Student: Which surface of the ribosomal silencing factor RsfS does this nanobody cover?

Target: MTPRQLALLAAEVCDEKKAKEIIVLDVRKITTISDYFIVCSTTNERQARAIAEGMRMRMKELGRREMGVEGIEDARWVLQDFGDIVLHIFHESQREFYDIEGLWADAKQVRWKKASKKS

Starting nanobody: QVQLVESGGGLVQAGGSLRLSCAASGAISSISSMTWFRQAPGKEREFVAAVHLRLGLTTYLPSVKGRFTISRDNAKNTVYLQMSSLKPEDTAVYYCGGSPGPRIGRPEDADYWGQGTQVTVSS

A model of the two together, with the target as the first chain:
């Protein structure tokens, strides 16, 4: 899987767990740390942990190592680093506080929603 | 154990600039973020700015956005706060805090503290 495909997978995991304000940012021209950031908001600690665990399991199935995780204890800002991508899970009360828009204002947003499905 | 030492405070006229430094030593691998707080007389300690040491992510108190810039020098284990367009309301003791995770914004999120450096902005 390419880094872009991994980023879309992360967005799908967030969506499956009912996260809000899911965005995918192409940060390759912003930083050398990672290729994509995936950002989402949650309403409680259980939801944030479910996203992080779901993402760890999906990456393990792909043979991808979790390089690090921070903030899982209180889930105000969970940072899950997979190298090529970084997943950021914010409690909704913390989203504006961390100035995500200011930090990544120059990053291009990547469309992650699937094309309309027959339902 | 981590030791944090602030420097660079002083007296400055409104509109002026100062650069604060926070040098970290000891078991610095035990902290993930470094944060500036400030405490004005009669007020609680207030978040000012933070930087995630590995990822370089920054956050700011809204009232200082555009005036203050937090940065880091990982080779020196030092974090800086460049303050410009200073106002009398920025007068406070500025503290550097170190946290084990990205969680910031409250004084209780920091495990380690410096001694503080006084910033006084005269009108």
């Amino acid at each position: 899987m390419t880094p872009r495909q991994l980023a879309l997978l992360a967005a799908e995991v967030c969506d499956e767990k009912k996260a809000k304000e899911i965005i995918v940012l192409d940060v390759r021209k912003i930083t050398t740390i990672s290729d994509y950031f995936i950002v989402c908001s949650t309403t409680n600690e259980r939801q944030a942990r479910a996203i992080a665990e779901g993402m760890r399991m999906r990456m393990k199935e792909l043979g991808r190592r979790e390089m690090g995780v921070e903030g899982i204890e209180d889930a105000r800002w969970v940072l899950q680093d997979f190298g090529d991508i970084v997943l950021h899970i914010f409690h909704e009360s913390q989203r504006e506080f961390y100035d995500i828009e200011g930090l990544w204002a120059d990053a291009k947003q990547v469309r992650w929603k699937k094309a309309s499905k027959k339902s | 154990q981590v030791q944090l030492v602030e420097s660079g405070g002083g007296l400055v006229q409104a509109g002026g600039s100062l650069r604060l430094s926070c040098a970290a030593s000891g078991a610095i691998s035990s902290i993930s973020s470094m944060t500036w707080f400030r405490q004005a007389p009669g007020k609680e300690r207030e978040f000012v700015a933070a930087v995630h040491l590995r990822l370089g992510l920054t956050t700011y108190l809204p009232s200082v956005k555009g005036r203050f810039t937090i940065s880091r020098d990982n080779a020196k284990n030092t974090v800086y706060l460049q303050m410009s367009s200073l106002k009398p309301e920025d007068t406070a003791v500025y503290y550097c805090g170190g946290s084990p995770g990205p969680r910031i914004g409250r004084p209780e999120d920091a495990d380690y503290w410096g001694q503080g450096t006084q910033v006084t902005v005269s009108s």

Tutor: It covers strands bearing the target's hydrophobic W77 and L79 and acidic E70 and D81, a loop with R76, and a helical stretch with F97 and Y98. All structures and binding effects here are computed, not measured.

Student: I'll name swaps by binder residue and their contacts by target residue. Take L57I with P102K. L57 touches F37, W77, L103 and W104; P102 touches E70, W77 and L79. Is this mutant expected to bind less well than the starting design?

Tutor: Yes, far weaker binding is predicted. No reliable pose emerges. Lysine may suit that largely hydrophobic patch poorly, but neither swap is isolated.

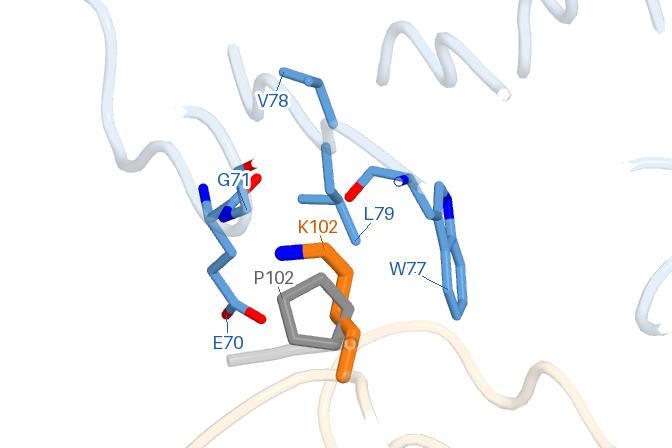
P102K near target E70, W77 and L79, with the old side chain gray, the new orange and target residues blue. Dashes in these pictures mark polar contacts in a single prediction; only those that persist from model to model count as bonds in the text.

Student: G101 grazes E70. Will the target be bound less tightly after G101A?

Tutor: Yes, less tightly, by prediction. The pose becomes uncertain; perhaps this CDR3 position needs glycine's small size or flexibility.

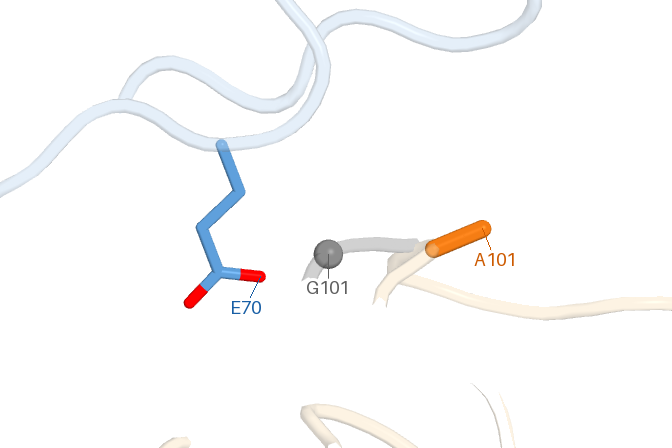
G101A beside target E70.

Student: R103 forms a salt bridge with D74 and lies against R76. Would R103G help or hurt?

Tutor: It is predicted to help, and becomes the running best. Glycine only brushes W77 and Y98, while binder T59 gains target L103. Relieving repulsion between the arginines probably outweighs the lost bridge.

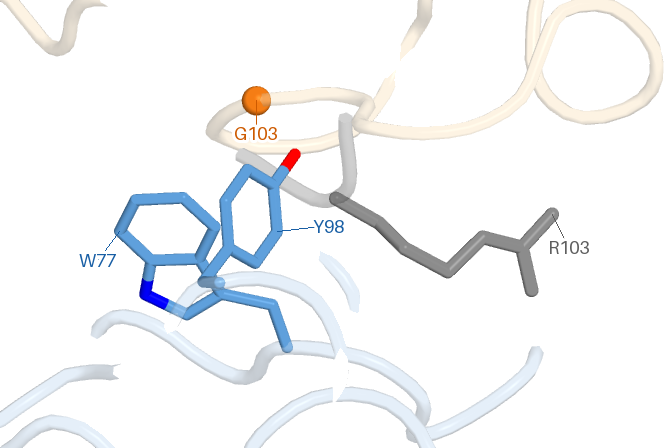
R103G near target W77 and Y98, with the old binder overlaid on the new pose.

Student: S32 skims E70, G101 skims G71, and G105's backbone hydrogen-bonds to Y98. Could you check whether S32T, G101E and G105M make a stronger partner than the running best?

Tutor: They make a weaker one, as modelled. Methionine meets Q94, F97 and Y98, and threonine still skims E70, but glutamate approaches acidic D74. Repulsion and the lost backbone bond may both contribute.

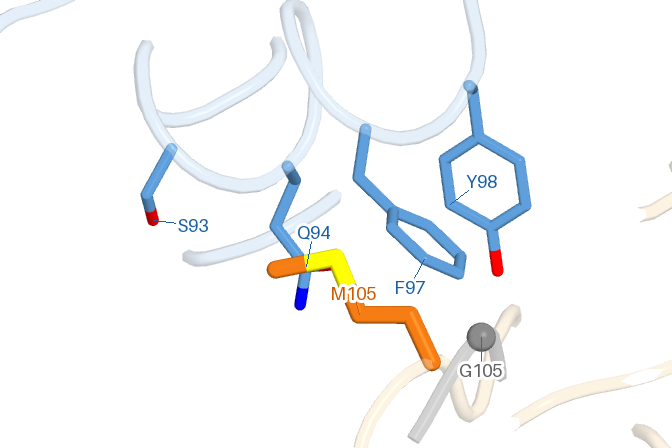
G105M with target Q94, F97 and Y98.

Student: L55 rests on I33 and L79. Is L55I harmful or helpful?

Tutor: Harmful, in the prediction. Isoleucine trades I33 for D81, and binder G105 loses its bond to Y98. Branching near the backbone may fit poorly here.

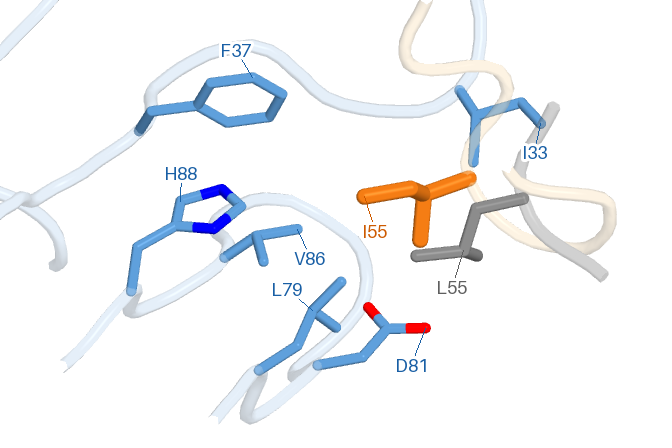
L55I among target I33, L79 and D81.

Student: H52 hydrogen-bonds to E70, L55 touches I33 and L79, and D109 pairs with R76. Would one expect the H52K, L55R, D109W mutant to bind less well?

Tutor: Yes, much weaker binding is expected, with no dependable pose. Placing charge against hydrophobic residues and removing a salt bridge are plausible costs.

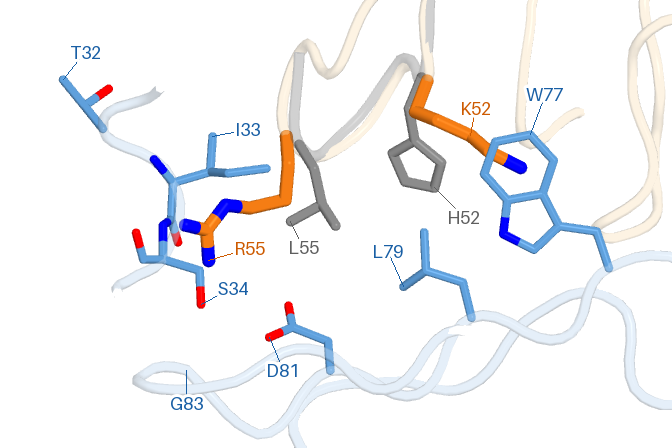
L55R and H52K near target I33, W77, L79 and D81, overlaid on the earlier design's pose.

Student: L57 contacts F37, W77 and W104; I104 hardly reaches Y98. Will the target be held less tightly after L57I and I104V?

Tutor: No, more tightly by prediction, so both carry forward. Isoleucine keeps those aromatic partners, while valine meets R76 and W77 and bonds through its backbone to Q94. CDR3 may sit better, though either swap could be responsible.

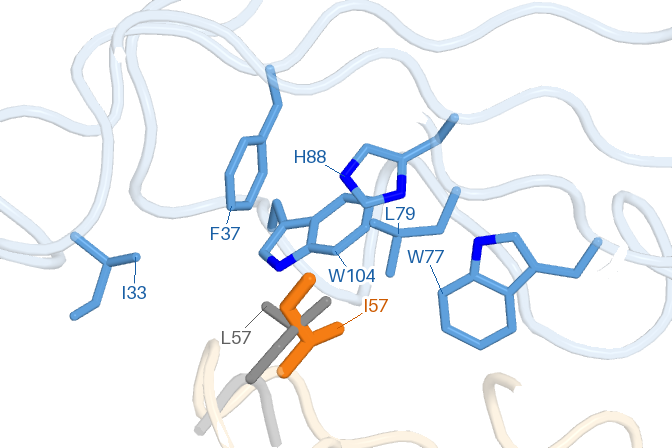
L57I with target F37, W77 and W104.

Student: I28 has no lasting contact, and I57 and V104 sit as just described. Would I28T, I57L and V104I help or hurt?

Tutor: Hurt, as computed. Leucine misses W77, and residue 104 again only grazes Y98. That supports the previous pair's value, although I28T could also matter.

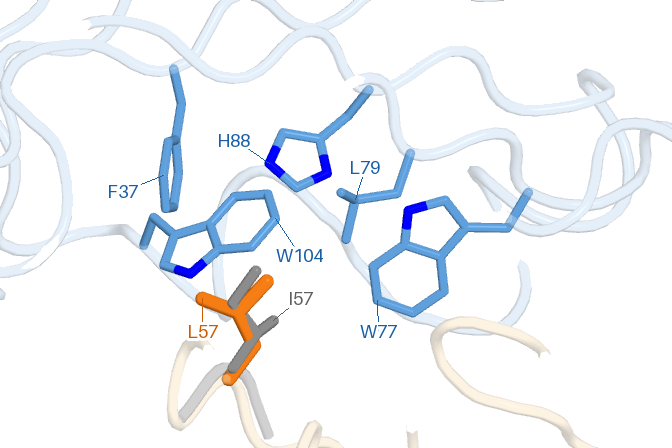
I57L with target F37, W77 and W104.

Student: I57 lies against F37, W77 and W104. Does I57V alone give the target a stronger partner?

Tutor: No, an equivalent one is predicted, so isoleucine stays. Valine exchanges F37 for target L103, suggesting this hydrophobic patch tolerates a smaller side chain.

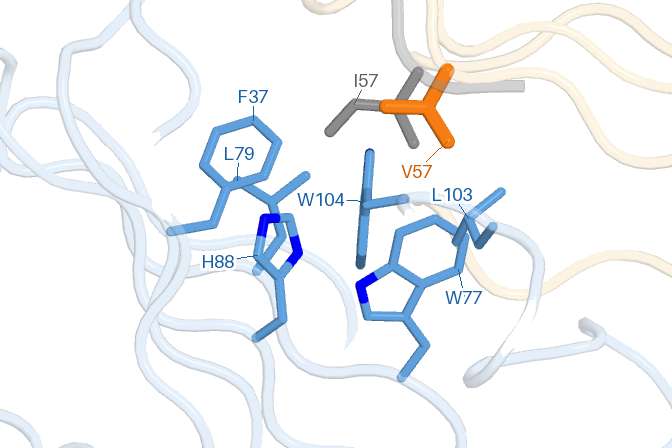
I57V with target W77, L103 and W104.

Student: L55 touches I33, L79 and V86; T59 touches W77 and Y98; P102 touches E70, W77 and L79. Is combining L55M, T59Y and P102Q harmful or helpful?

Tutor: Very harmful, computationally. Without a trustworthy pose, crowding by tyrosine or misplaced polarity from glutamine remain guesses.

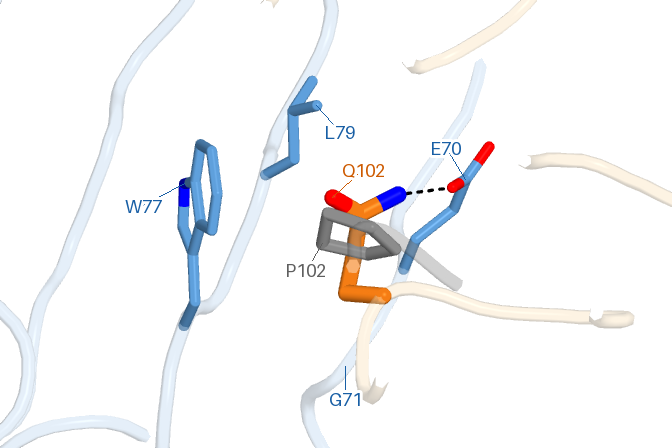
P102Q near target E70, W77 and L79.

Student: H52 hydrogen-bonds to E70 and touches L79; T58 brushes L103. Is poorer binding expected with H52V and T58I?

Tutor: Yes, poorer binding is predicted. Valine scarcely reaches E70 or L79, and isoleucine finds no stable partner. Losing histidine's contacts may contribute.

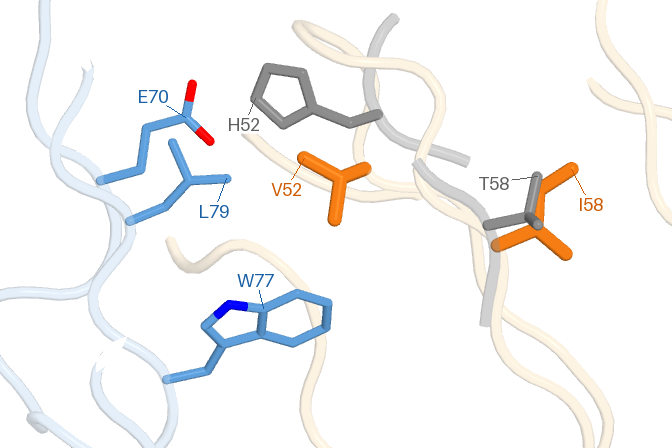
H52V and T58I with target E70, W77 and L79.

Student: L55 still touches I33, L79 and V86, and G105's backbone bonds to Y98. Will binding loosen after L55F and G105D?

Tutor: No, it is predicted to tighten, making this the running best. Phenylalanine adds contact with D81. Aspartate keeps the backbone bond, forms a salt bridge with R76, and adds packing against F97 and Y98 and a hydrogen bond to Y98. Fuller packing and complementary charge may both help.

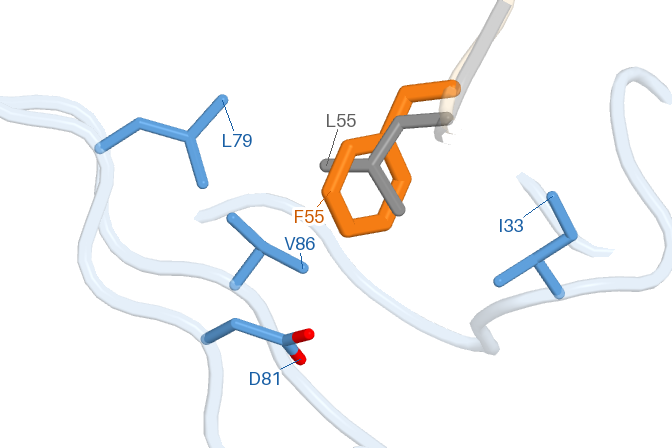
L55F among target I33, L79, D81 and V86.

Student: L53 has no persistent target contact. Would L53G help or hurt?

Tutor: Hurt greatly, as modelled. Glycine grazes E70. Binder H52 leaves L79 and its E70 hydrogen bond for W77 and Y98, while binder R54's backbone bonds to E70. CDR2 apparently rearranges, unfavorably in this setting.

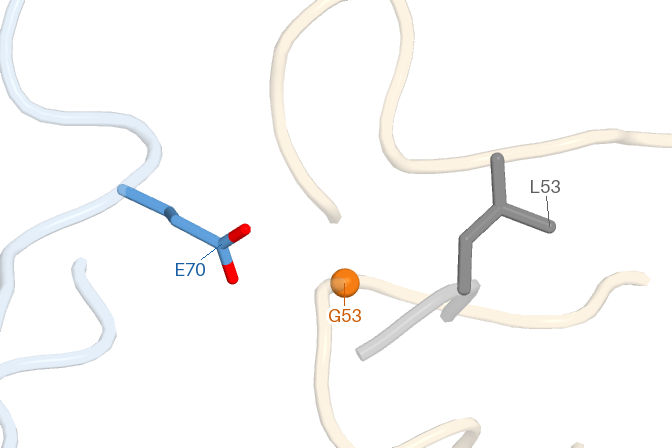
L53G near target E70, with the old binder overlaid on the new pose.

Student: P102 contacts E70, W77 and L79, and G103 skims W77 and Y98. Could you check whether L53G together with P102L and G103A makes a stronger partner than the running best?

Tutor: Yes, a stronger partner is predicted, and all three carry forward. Leucine keeps proline's partners, alanine meets R76, and CDR2 shows the same rearrangement. The CDR3 swaps may complement that arrangement, though their separate contributions are unknown.

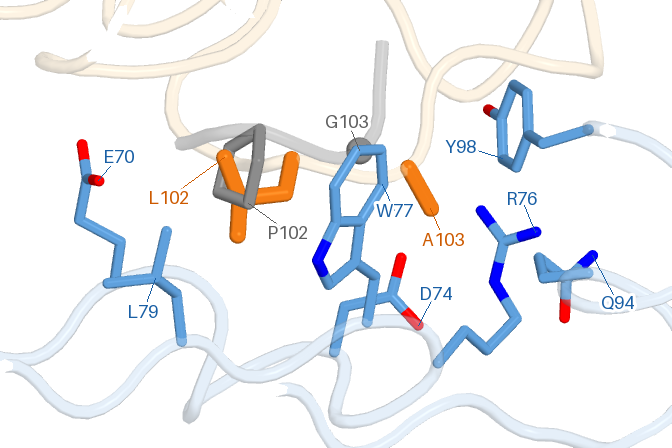
P102L and G103A with target E70, R76, W77 and L79.

Student: G53 lightly touches E70. Is G53T harmful or helpful to the complex?

Tutor: Very harmful, by prediction. Threonine makes no lasting contact, binder H52 returns from W77 and Y98 to E70, and binder R54 loses its backbone bond. With this CDR3, glycine seems to permit the preferred loop shape.

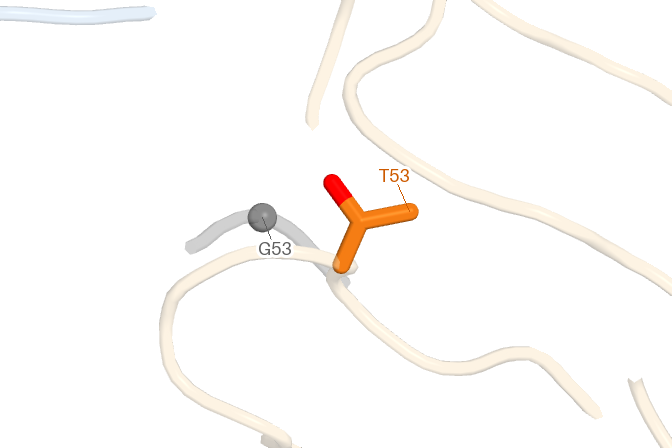
G53T, with the old binder overlaid on the new pose and no target residue near enough to draw.

Student: A103 touches R76, while D105 pairs with R76, hydrogen-bonds to Q94 and Y98, and touches F97. Is weaker binding expected from A103L with D105V?

Tutor: Yes, far weaker binding is expected. Leucine reaches R76 and W77, but valine merely rests on Y98. Losing aspartate's polar network is a likely cost, though leucine's bulk may matter too.

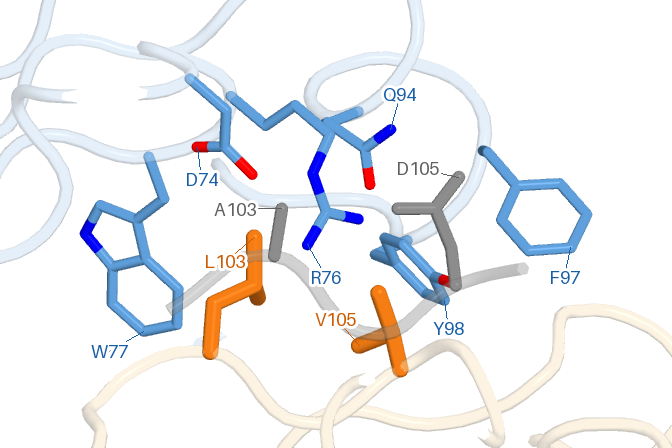
D105V and A103L with target R76, W77, Q94 and Y98.

Student: G53 grazes E70, I57 touches W77 and W104, and L102 covers E70, W77 and L79. Will the target be bound less tightly after G53D, I57Y and L102S?

Tutor: Yes, much less tightly, as computed. Aspartate finds no steady partner, tyrosine meets W77 and target L103, and serine bonds to W77's backbone but leaves E70 and L79. Binder H52 again returns to E70. Altered loop shape and reduced hydrophobic cover could both contribute.

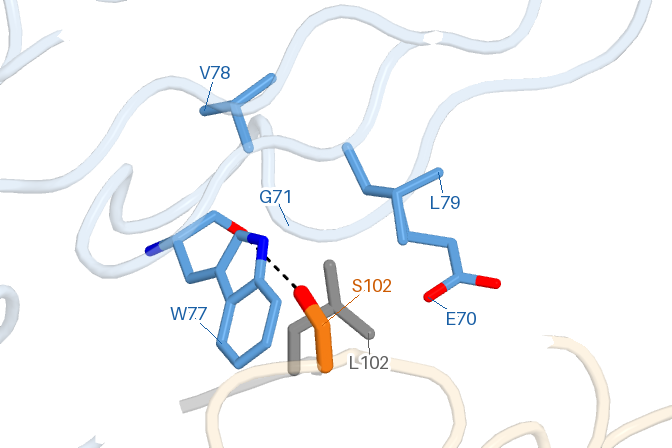
L102S with target E70, W77 and L79.

Student: Which design is best overall?

Tutor: The mutant carrying L53G, L55F, L57I, P102L, R103A, I104V and G105D, which has a confidently modelled interface and is predicted to bind far better than the start: QVQLVESGGGLVQAGGSLRLSCAASGAISSISSMTWFRQAPGKEREFVAAVHGRFGITTYLPSVKGRFTISRDNAKNTVYLQMSSLKPEDTAVYYCGGSPGLAVDRPEDADYWGQGTQVTVSS

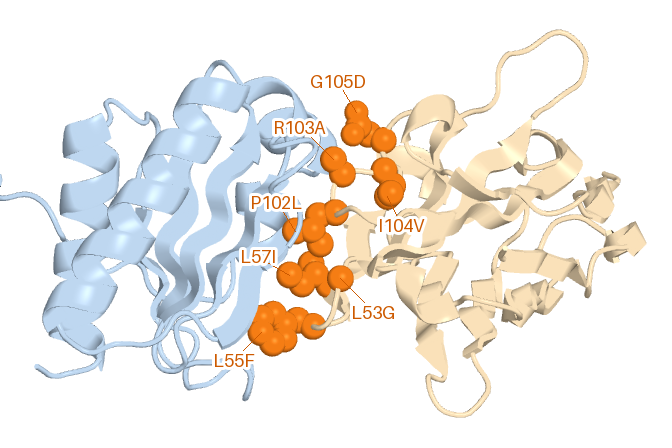
The final complex, target pale blue and binder pale orange, with changed side chains as orange spheres.

Student: What does this target want from a binder?

Tutor: The predictions favor hydrophobic cover from CDR2 and CDR3: phenylalanine at binder position 55 over target I33, L79 and V86, isoleucine or valine at 57 against W77 and W104, and leucine at 102 on W77 and L79. Histidine at 52 lies against W77 and Y98, and the binder's framework F47 and T59 meet F97 and Y98.

Around target R76, they favor a small, uncharged residue at binder position 103, valine at 104, and aspartates at 105 and 109 for salt bridges. Glycine is preferred at 101, but at 53 it is favored only alongside the swaps at 102 and 103.

They disfavor arginine at 103 and isoleucine at 55. Less certainly, because those swaps come in combinations, they argue against polar residues at 102, positive charge at 52 and 55, and hydrophobic replacements at 105.